Side-chain changes in a nanobody against a CbbQ/NirQ/NorQ/GpvN family protein

The target, a bacterial CbbQ/NirQ/NorQ/GpvN family protein: MASELRPPPSSSPAHGCWYREVGDELSCFRAAAAASLPVLLKGPTGCGKSRLVEAMAHELDRPLVTVACNDDTGAADLLGRWLVQGGDTVWQDGPVTRAVRSGAVLYLDEIAEAREDVIVVLHPLADHRRELFLDRHDEHLVAPPEFRLVVSFNPGYRQGAKDLKPSTRQRFVTIGLDYPPATVEQEIVANEAPCDAALARRLVALARKIRALDELALRETVSTRLLVMTARLVIAGLPPRTAGEAGIVGPLTDDDETAAALRELVQLSL

The starting nanobody, numbered sequentially along its chain: DVQLQASGGGSVQAGGSLRLSCVASQNVSDFLAMGWYRQVPGSQRERVALIQDGKIYYAGSVEGRFTISRDNAKNSIYLQMNNLKPEDSAVYYCRAWYGKSYWGQGTQVTVSS

The predicted pose of the binder on its target:
Amino acid sequence: MASELRPPPSSSPAHGCWYREVGDELSCFRAAAAASLPVLLKGPTGCGKSRLVEAMAHELDRPLVTVACNDDTGAADLLGRWLVQGGDTVWQDGPVTRAVRSGAVLYLDEIAEAREDVIVVLHPLADHRRELFLDRHDEHLVAPPEFRLVVSFNPGYRQGAKDLKPSTRQRFVTIGLDYPPATVEQEIVANEAPCDAALARRLVALARKIRALDELALRETVSTRLLVMTARLVIAGLPPRTAGEAGIVGPLTDDDETAAALRELVQLSL
Amino acid sequence: DVQLQASGGGSVQAGGSLRLSCVASQNVSDFLAMGWYRQVPGSQRERVALIQDGKIYYAGSVEGRFTISRDNAKNSIYLQMNNLKPEDSAVYYCRAWYGKSYWGQGTQVTVSS
């Protein structure tokens, strides 16, 4: 099937359009795209949201414009700005404006982290009007039919996670992502690092133990991305337990008691 | 409107090489993305290669044999095609996104066994 992308044998990042489907997320994305409906990808950090969007942009044969949102991300950064060139001012489109003009797939990663004025701009773009207003440039755009809006949201399972207002969430088709089943996750880790199957199995088994322990006070639990990074450290020559300290324990916590608990799991599993 | 002029096609024996060129009427550095497509009569156009934001993507059937590149000074993009096979025979088109997308005229590539 055209949507079932396979990893290239070389595993080159320039050829990394593959995505391993876990549930029905590809079918949902295709349906939303066919209906010109915006998509919200909901799931934990590192669960494959960006890979899904890259794969779908390739399947749709559209360019992909990605914006990583943070607490400094405001509407002017996304829409455009006036620049001084040779004593005059010239308008320069921002990434959202460029994506709308070109009919690209626009991916706004971690949209809840952006400033509120970004949300205000996105509302008319995300509804049936598909409009973008460039007030600072006195311009009004209607997105072409090929334009696709995709945003991502990490709901967070700990205090302090930002949330999206119901009115914003209701403008999007929501596709939930989570970590894949163990055998699929082992395949992902082995292919992405790359690493042998035994190491991938041990890393995934470790991750599943960590994810199952509710009593660990983790801001976010161990992602597949951390497993891939840990495997790459082992390939680079670190002993597995040292790699687990740097790639899993350190990124997950600064609390001494939690770190000690995680370190014990690393030592039992690696 | 953006004008794209594709050239460099021709006939070559299997295993040979060709270099396709696409000259643009706008600075190629201003394009959101640029790519090469090919079409065999009776089939849909197939994307062969794409450049966007320094990232390069190839179809699996040409990976390792074809190289896409650009030359900003000449407002051109290129497709270097090595180790050509009969199944690479097609009309090749360049494409660019600048606001909307634009297509060049086709250039025929014929690979004989």

All structures and binding effects described here were predicted by computation, and none is an experimental finding.

The first variant changed the binder's tyrosine 57 to lysine, tyrosine 58 to leucine and lysine 100 to methionine. The CDR2 tyrosines had rested against target Cys17 and His15 respectively, while Lys100 in CDR3 grazed target Arg101. Predicted affinity fell sharply, and the starting design remained the parent. No reliable pose emerged, so the loss of aromatic packing is only a possible cause.

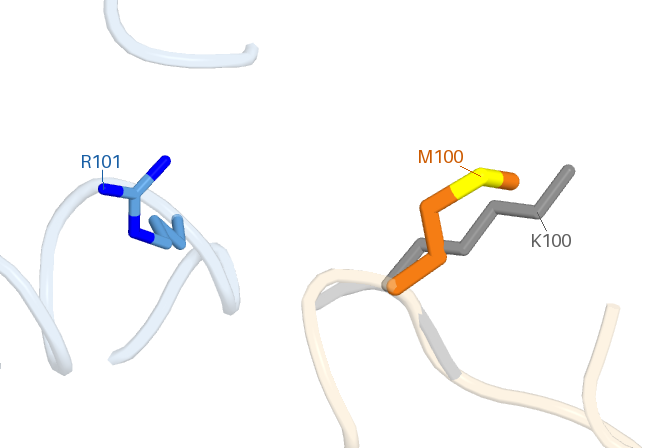
Lysine 100 to methionine near target Arg101, overlaid on the parent's pose, with the old side chain gray, the new one orange and target residues blue. Throughout, dashed lines are the polar contacts of just the one model drawn; the text follows the consensus of the predictions, so the two can differ.

Next, tyrosine 57 to leucine was paired with arginine 95 to lysine. Tyr57 had packed against target Cys17, and Arg95 in CDR3 formed a salt bridge with target Asp61, close to the like charge of target Arg62. The result was a large fall in predicted affinity, with no dependable pose. Lysine keeps the charge but lacks arginine's forked hydrogen-bonding group, which may matter against a carboxylate.

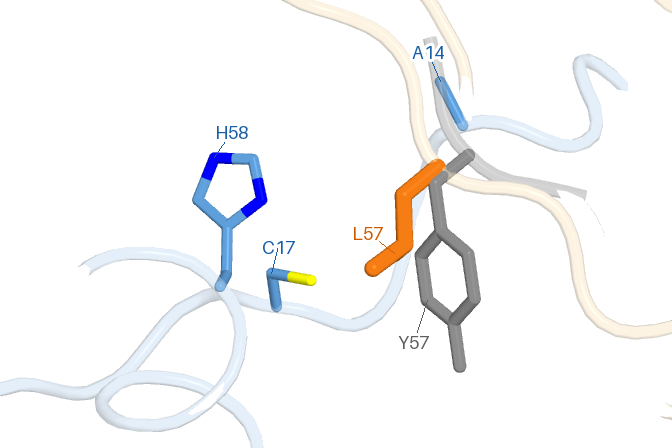
Tyrosine 57 to leucine, with target Ala14, Cys17 and His58.

Another variant changed leucine 32 to phenylalanine, tyrosine 58 to tryptophan and glycine 99 to glutamate. Leu32 in CDR1 had lain against target Pro63 and Val65, Tyr58 against target His15, and Gly99 at the edge of target Arg101 and Ser102. Predicted affinity dropped steeply. The model could not place the binder confidently; all three changes added bulk, so crowding is plausible.

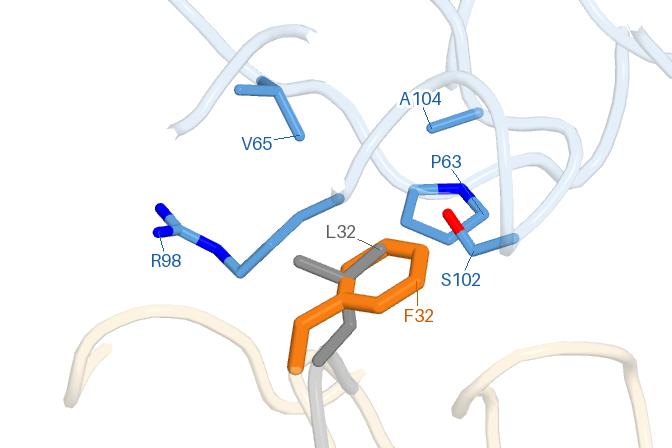
Leucine 32 to phenylalanine on the parent's pose, near target Pro63, Val65 and Arg98.

Tyrosine 58 to tryptophan was then combined with tryptophan 97 to phenylalanine. The old residues had packed against target His15 and, from CDR3, target Pro63. Predicted affinity fell far below the parent's, and the pose was uncertain. Aromatic rings stack well on proline, and the smaller phenyl ring may have covered it less well, though either change could have been responsible.

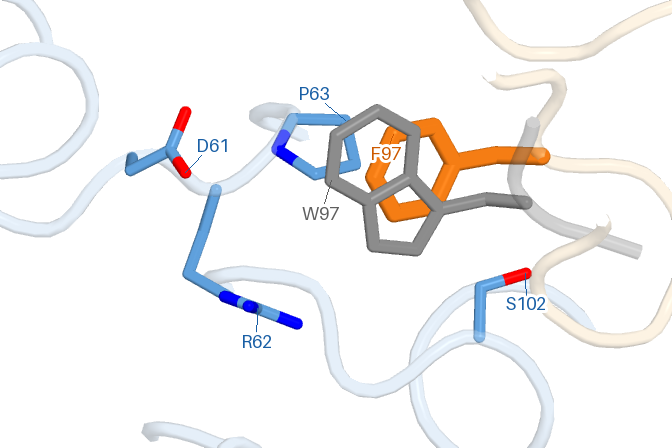
Tryptophan 97 to phenylalanine, with target Asp61, Arg62, Pro63 and Ser102.

Two CDR2 neighbors changed together, isoleucine 56 to tyrosine and tyrosine 57 to leucine. Ile56 had only brushed target Ala14, while Tyr57 lay on target Cys17. Predicted affinity fell. With no trustworthy pose, one can only suggest that a ring at position 56 did not replace the one removed next door.

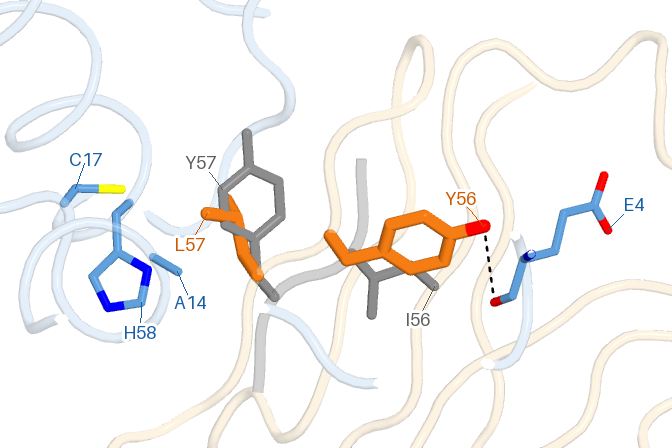
Isoleucine 56 to tyrosine and tyrosine 57 to leucine, near target Ala14, Cys17 and His58.

Leucine 32 to phenylalanine came with tyrosine 57 to threonine, altering the residues that met target Pro63 and Val65 and target Cys17, respectively. A steep fall in predicted affinity followed. The binding mode was unresolved, but phenylalanine may have been too large for its site, or threonine too short to reach.

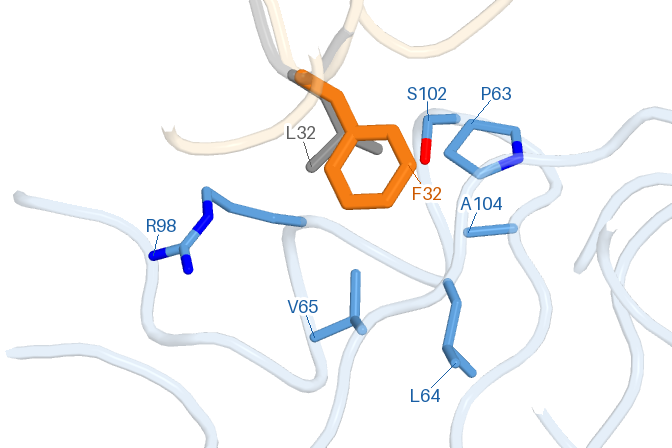
Leucine 32 to phenylalanine, overlaid on the parent's pose beside target Pro63, Val65 and Ala104.

The next variant changed glutamine 52 to methionine, arginine 95 to aspartate and glycine 99 to arginine. Gln52 in CDR2 had packed against target Pro63 and Leu64 and hydrogen-bonded to the Leu64 backbone. Arg95 paired with target Asp61, and Gly99 skimmed target Arg101 and Ser102. Predicted affinity fell heavily, leaving no credible pose. Methionine cannot replace an amide's hydrogen bonding, and the new charges risked repulsion from target Asp61 and Arg101.

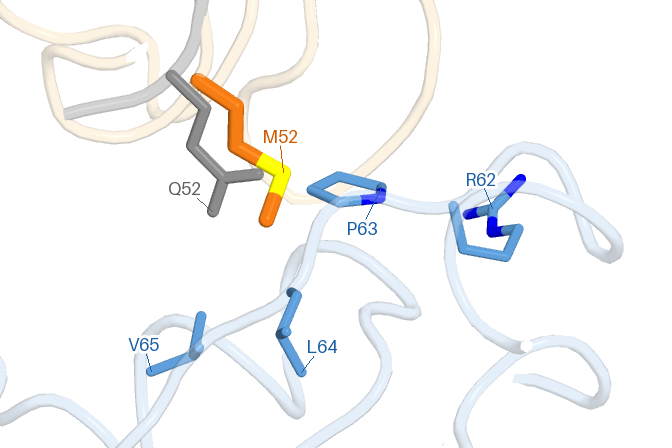
Glutamine 52 to methionine on the parent's pose, with target Arg62 through Val65.

Methionine 34 to valine was tried with glutamine 52 to asparagine. Met34 in CDR1 had no stable contact with the target, whereas Gln52 lay against target Pro63 and Leu64 and bonded to the latter's backbone. Predicted affinity rose greatly, and this variant became the parent. The pose shifted, with Asn52 keeping those contacts and Val34 making no lasting ones. The shorter amide may have held the same bond with less flexibility, or valine may have shaped CDR1 from within; the contacts do not settle it.

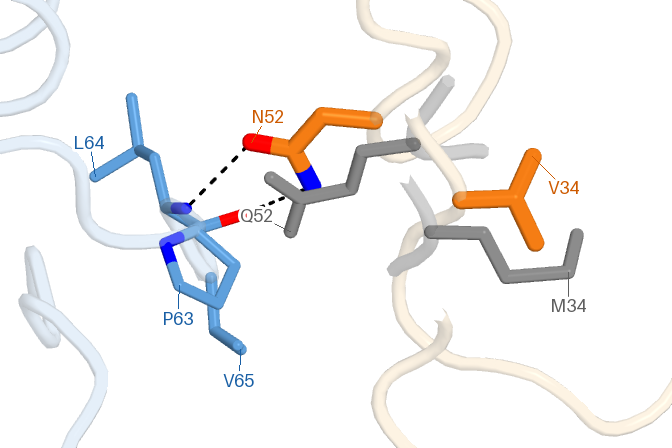
Glutamine 52 to asparagine and methionine 34 to valine, with target Pro63, Leu64 and Val65.

In the new parent, asparagine 52 was changed to leucine and tryptophan 97 to lysine. Both had packed against target Pro63, and Asn52 also touched target Leu64 and bonded to its backbone. Predicted affinity plunged. No pose was convincing, but leucine's side chain cannot hydrogen-bond, and lysine offers no ring to the proline.

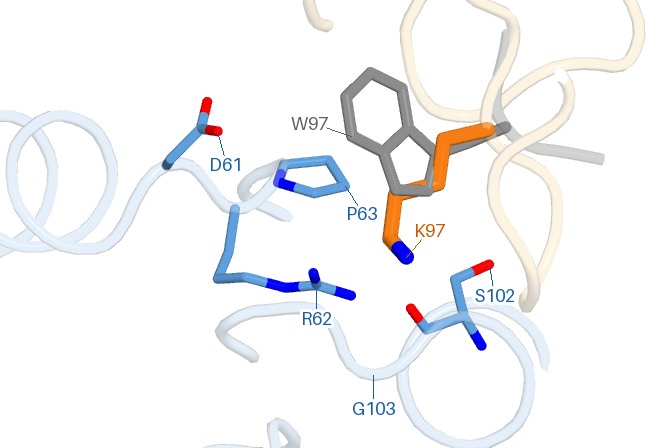
Tryptophan 97 to lysine on the parent's pose, near target Asp61, Arg62 and Pro63.

Leucine 32 to tryptophan, lysine 55 to aspartate and tyrosine 58 to leucine followed. Leu32 had packed against target Pro63 and Val65, Lys55 in CDR2 formed a salt bridge with target Glu54, and Tyr58 now just reached target Pro7. The fall in predicted affinity was large, and the placement unreliable. Turning the salt bridge into two facing acids was a likely cost, as was the bulk at position 32.

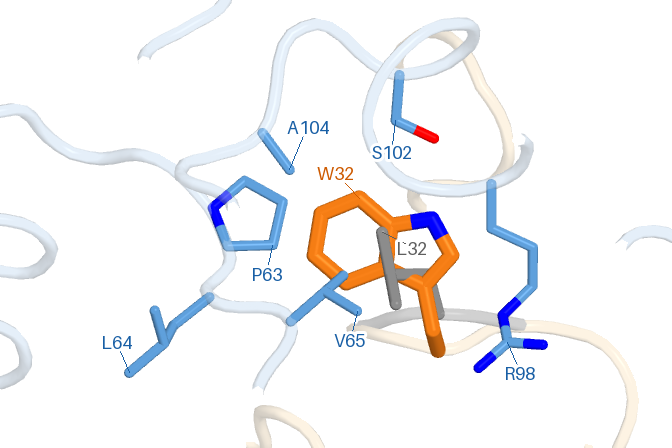
Leucine 32 to tryptophan, overlaid on the parent's pose near target Pro63, Val65 and Arg98.

Tyrosine 57 to aspartate was paired with arginine 95 to threonine. Tyr57 had lightly touched target Glu54 and His58, and Arg95 still paired with target Asp61. Predicted affinity again fell sharply, without a confident pose. Threonine could not keep the salt bridge, and an aspartate near target Glu54 may have been repelled.

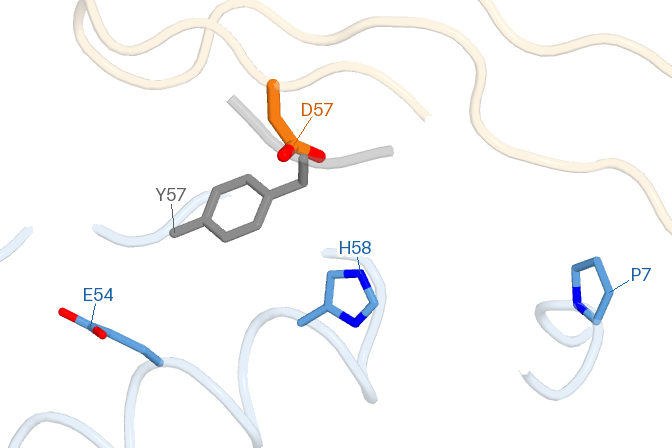
Tyrosine 57 to aspartate, with target Pro7, Glu54 and His58.

The next variant changed alanine 33 to serine, glycine 99 to aspartate and serine 101 to proline. Ala33 in CDR1 had packed against target Pro63. In CDR3, the backbone of Gly99 bonded to target Ser102, and Ser101 had no regular partner. Predicted affinity rose, and all three changes were carried forward.

In the shifted pose, Ser33 only grazed target Pro63, Asp99 brushed target Arg101 and Ser102, and Pro101 made no steady contact. The gains lay elsewhere on the binder: framework Arg47 bonded to the backbone of target His58, Trp97 packed against target Arg62 and bonded to the backbone of target Ser102, and Arg95 was no longer close to target Arg62. Replacing glycine and introducing proline both restrict a backbone, so CDR3 may have settled into a better shape, though no single change can be credited.

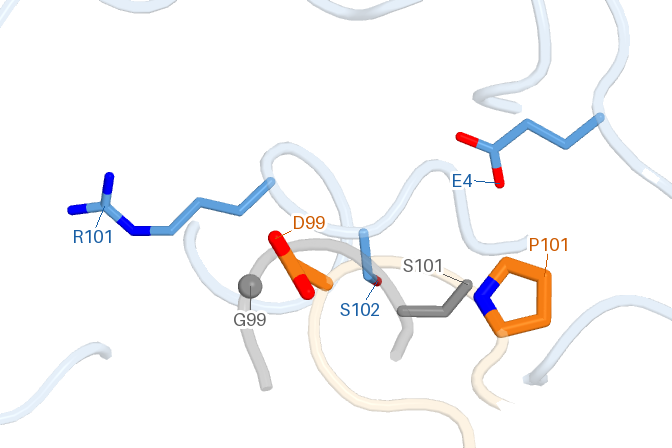
Glycine 99 to aspartate and serine 101 to proline, with target Glu4, Arg101 and Ser102.

Tryptophan 97 to leucine was then made with tyrosine 98 to glutamine. Trp97 had covered target Arg62 and Pro63 and bonded to the backbone of target Ser102, which Tyr98 just touched. Predicted affinity fell a long way, and no reliable pose remained. Leucine has neither the broad face nor the ring NH of tryptophan, making position 97 the likelier cause.

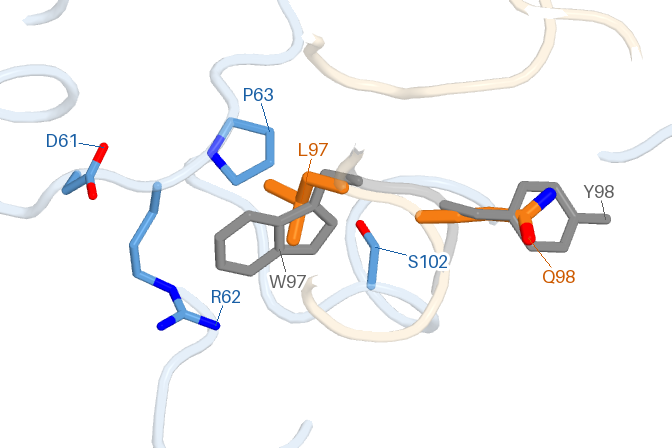
Tryptophan 97 to leucine and tyrosine 98 to glutamine on the parent's pose, near target Arg62, Pro63 and Ser102.

Asparagine 52 to aspartate came with proline 101 to lysine. Asn52 had packed against target Pro63 and bonded to the backbone of target Leu64, while Pro101 had no steady partner. There was a large fall in predicted affinity. Asp52 kept both interactions, and Lys101 even gained a salt bridge with target Asp61. However, the pose moved, and in the binder's framework Tyr37 lost its packing against target Asp61 and Arg47 lost a hydrogen bond to target His58. The new bridge may have come at their expense, or a charge at position 52 may have been costly to shield from water.

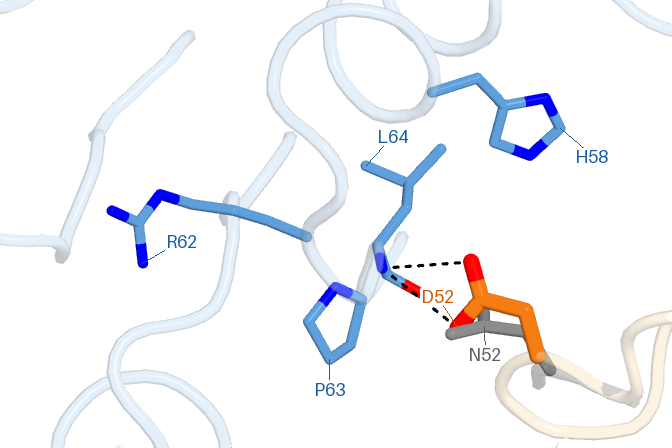
Asparagine 52 to aspartate, with the parent overlaid on the new pose, near target His58, Pro63 and Leu64.

Serine 29 to phenylalanine was combined with tyrosine 58 to asparagine. Ser29 in CDR1 had no stable target contact, and Tyr58 only skimmed target Ala14 and His15. Predicted affinity rose, making this variant the parent. Phe29 found no steady partner and Asn58 just touched target His15, but the backbone of binder Asp30 gained a hydrogen bond to target Arg98. Phenylalanine may have repositioned CDR1, although the two changes were not separated.

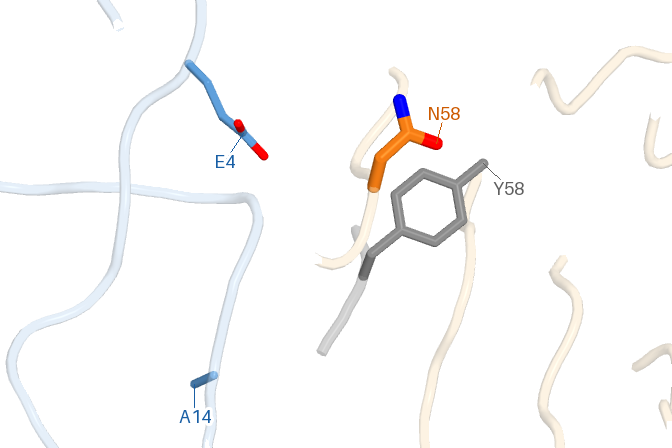
Tyrosine 58 to asparagine, with target Glu4 and Ala14.

Another variant changed serine 33 to arginine, tyrosine 57 to phenylalanine and tyrosine 98 to phenylalanine. Ser33 had grazed target Pro63, Tyr57 packed against target Cys17 and His58, and Tyr98 brushed target Ser102. Predicted affinity dropped steeply, and the pose became uncertain. A long, charged residue may not have fitted at position 33, though the lost hydroxyls could also have mattered.

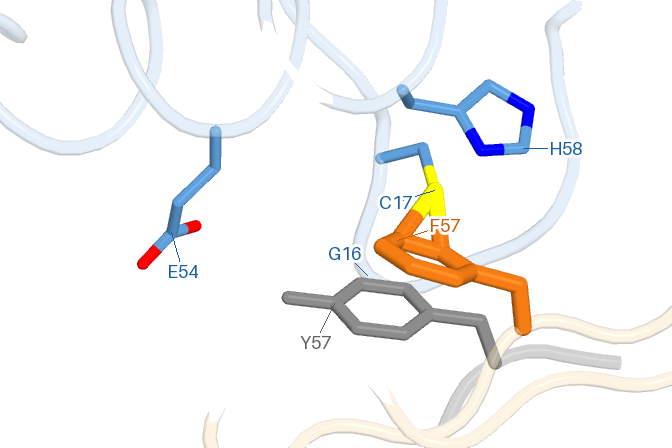
Tyrosine 57 to phenylalanine, with target Cys17, Glu54 and His58.

Aspartate 30 to arginine was paired with asparagine 52 to methionine. Asp30 had bonded through its backbone to target Arg98, while Asn52 packed against target Pro63 and bonded to the backbones of target Arg62 and Leu64. Predicted affinity fell sharply, with no dependable pose. Methionine could not supply those side-chain hydrogen bonds, and arginine may have been repelled by target Arg98.

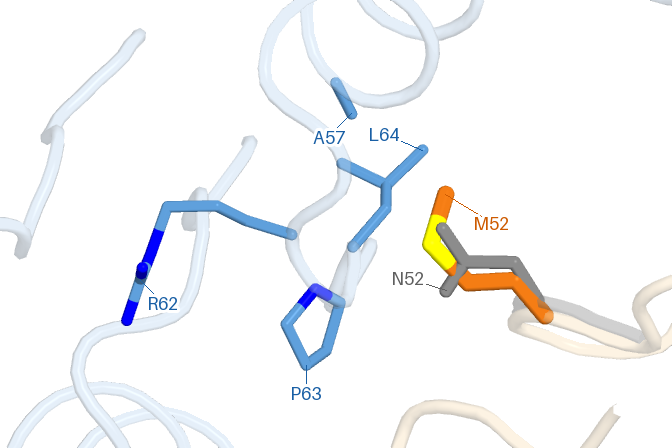
Asparagine 52 to methionine on the parent's pose, with target Arg62, Pro63 and Leu64.

The best design overall carried Phe29, Ser33, Val34, Asn52, Asn58, Asp99 and Pro101. Its interface was modelled with confidence, and its predicted affinity was far above that of the start.

Its sequence: DVQLQASGGGSVQAGGSLRLSCVASQNVFDFLSVGWYRQVPGSQRERVALINDGKIYNAGSVEGRFTISRDNAKNSIYLQMNNLKPEDSAVYYCRAWYDKPYWGQGTQVTVSS

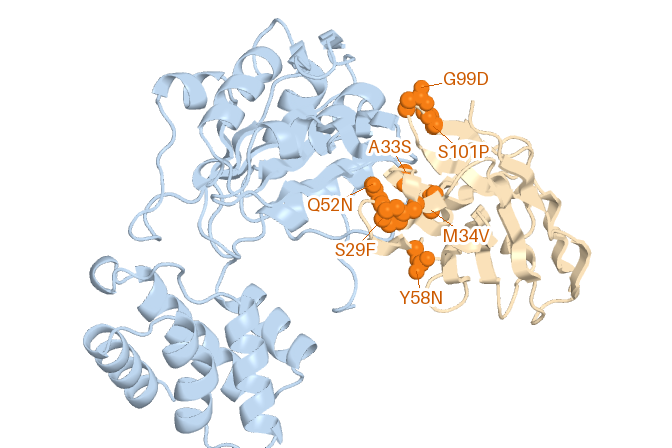
The final complex, with the target pale blue, the binder pale orange and side chains that differ from the start as orange spheres.

The predictions favored a binder centered on the target stretch from Asp61 to Thr66. Target Asp61 took salt bridges from binder Arg47 and Arg95 and a hydrogen bond from binder Tyr37. Target Pro63 suited nonpolar cover from a medium-sized residue, binder Leu32, and a broad ring, binder Trp97, which also bonded to the backbone of target Ser102. The target backbone on either side of that proline suited a short, neutral amide, binder Asn52, while binder Asp53 packed against target Leu64 and bonded to target Thr66. Around this center, binder Lys55 paired with target Glu54, binder Tyr57 lay against target Cys17 and His58, and the binder backbone at Asp30 met target Arg98.

The predictions disfavored variants with an aromatic residue at binder position 32, arginine at 33, a nonpolar or acidic residue at 52, an acid at 55, or any tested replacement of Tyr57, Arg95 or Trp97. Each of these came with other changes, so the individual warnings are inferences. Predicted affinity rose when the central contacts were preserved while the amide at 52 was shortened or residues at the margins of the interface were changed.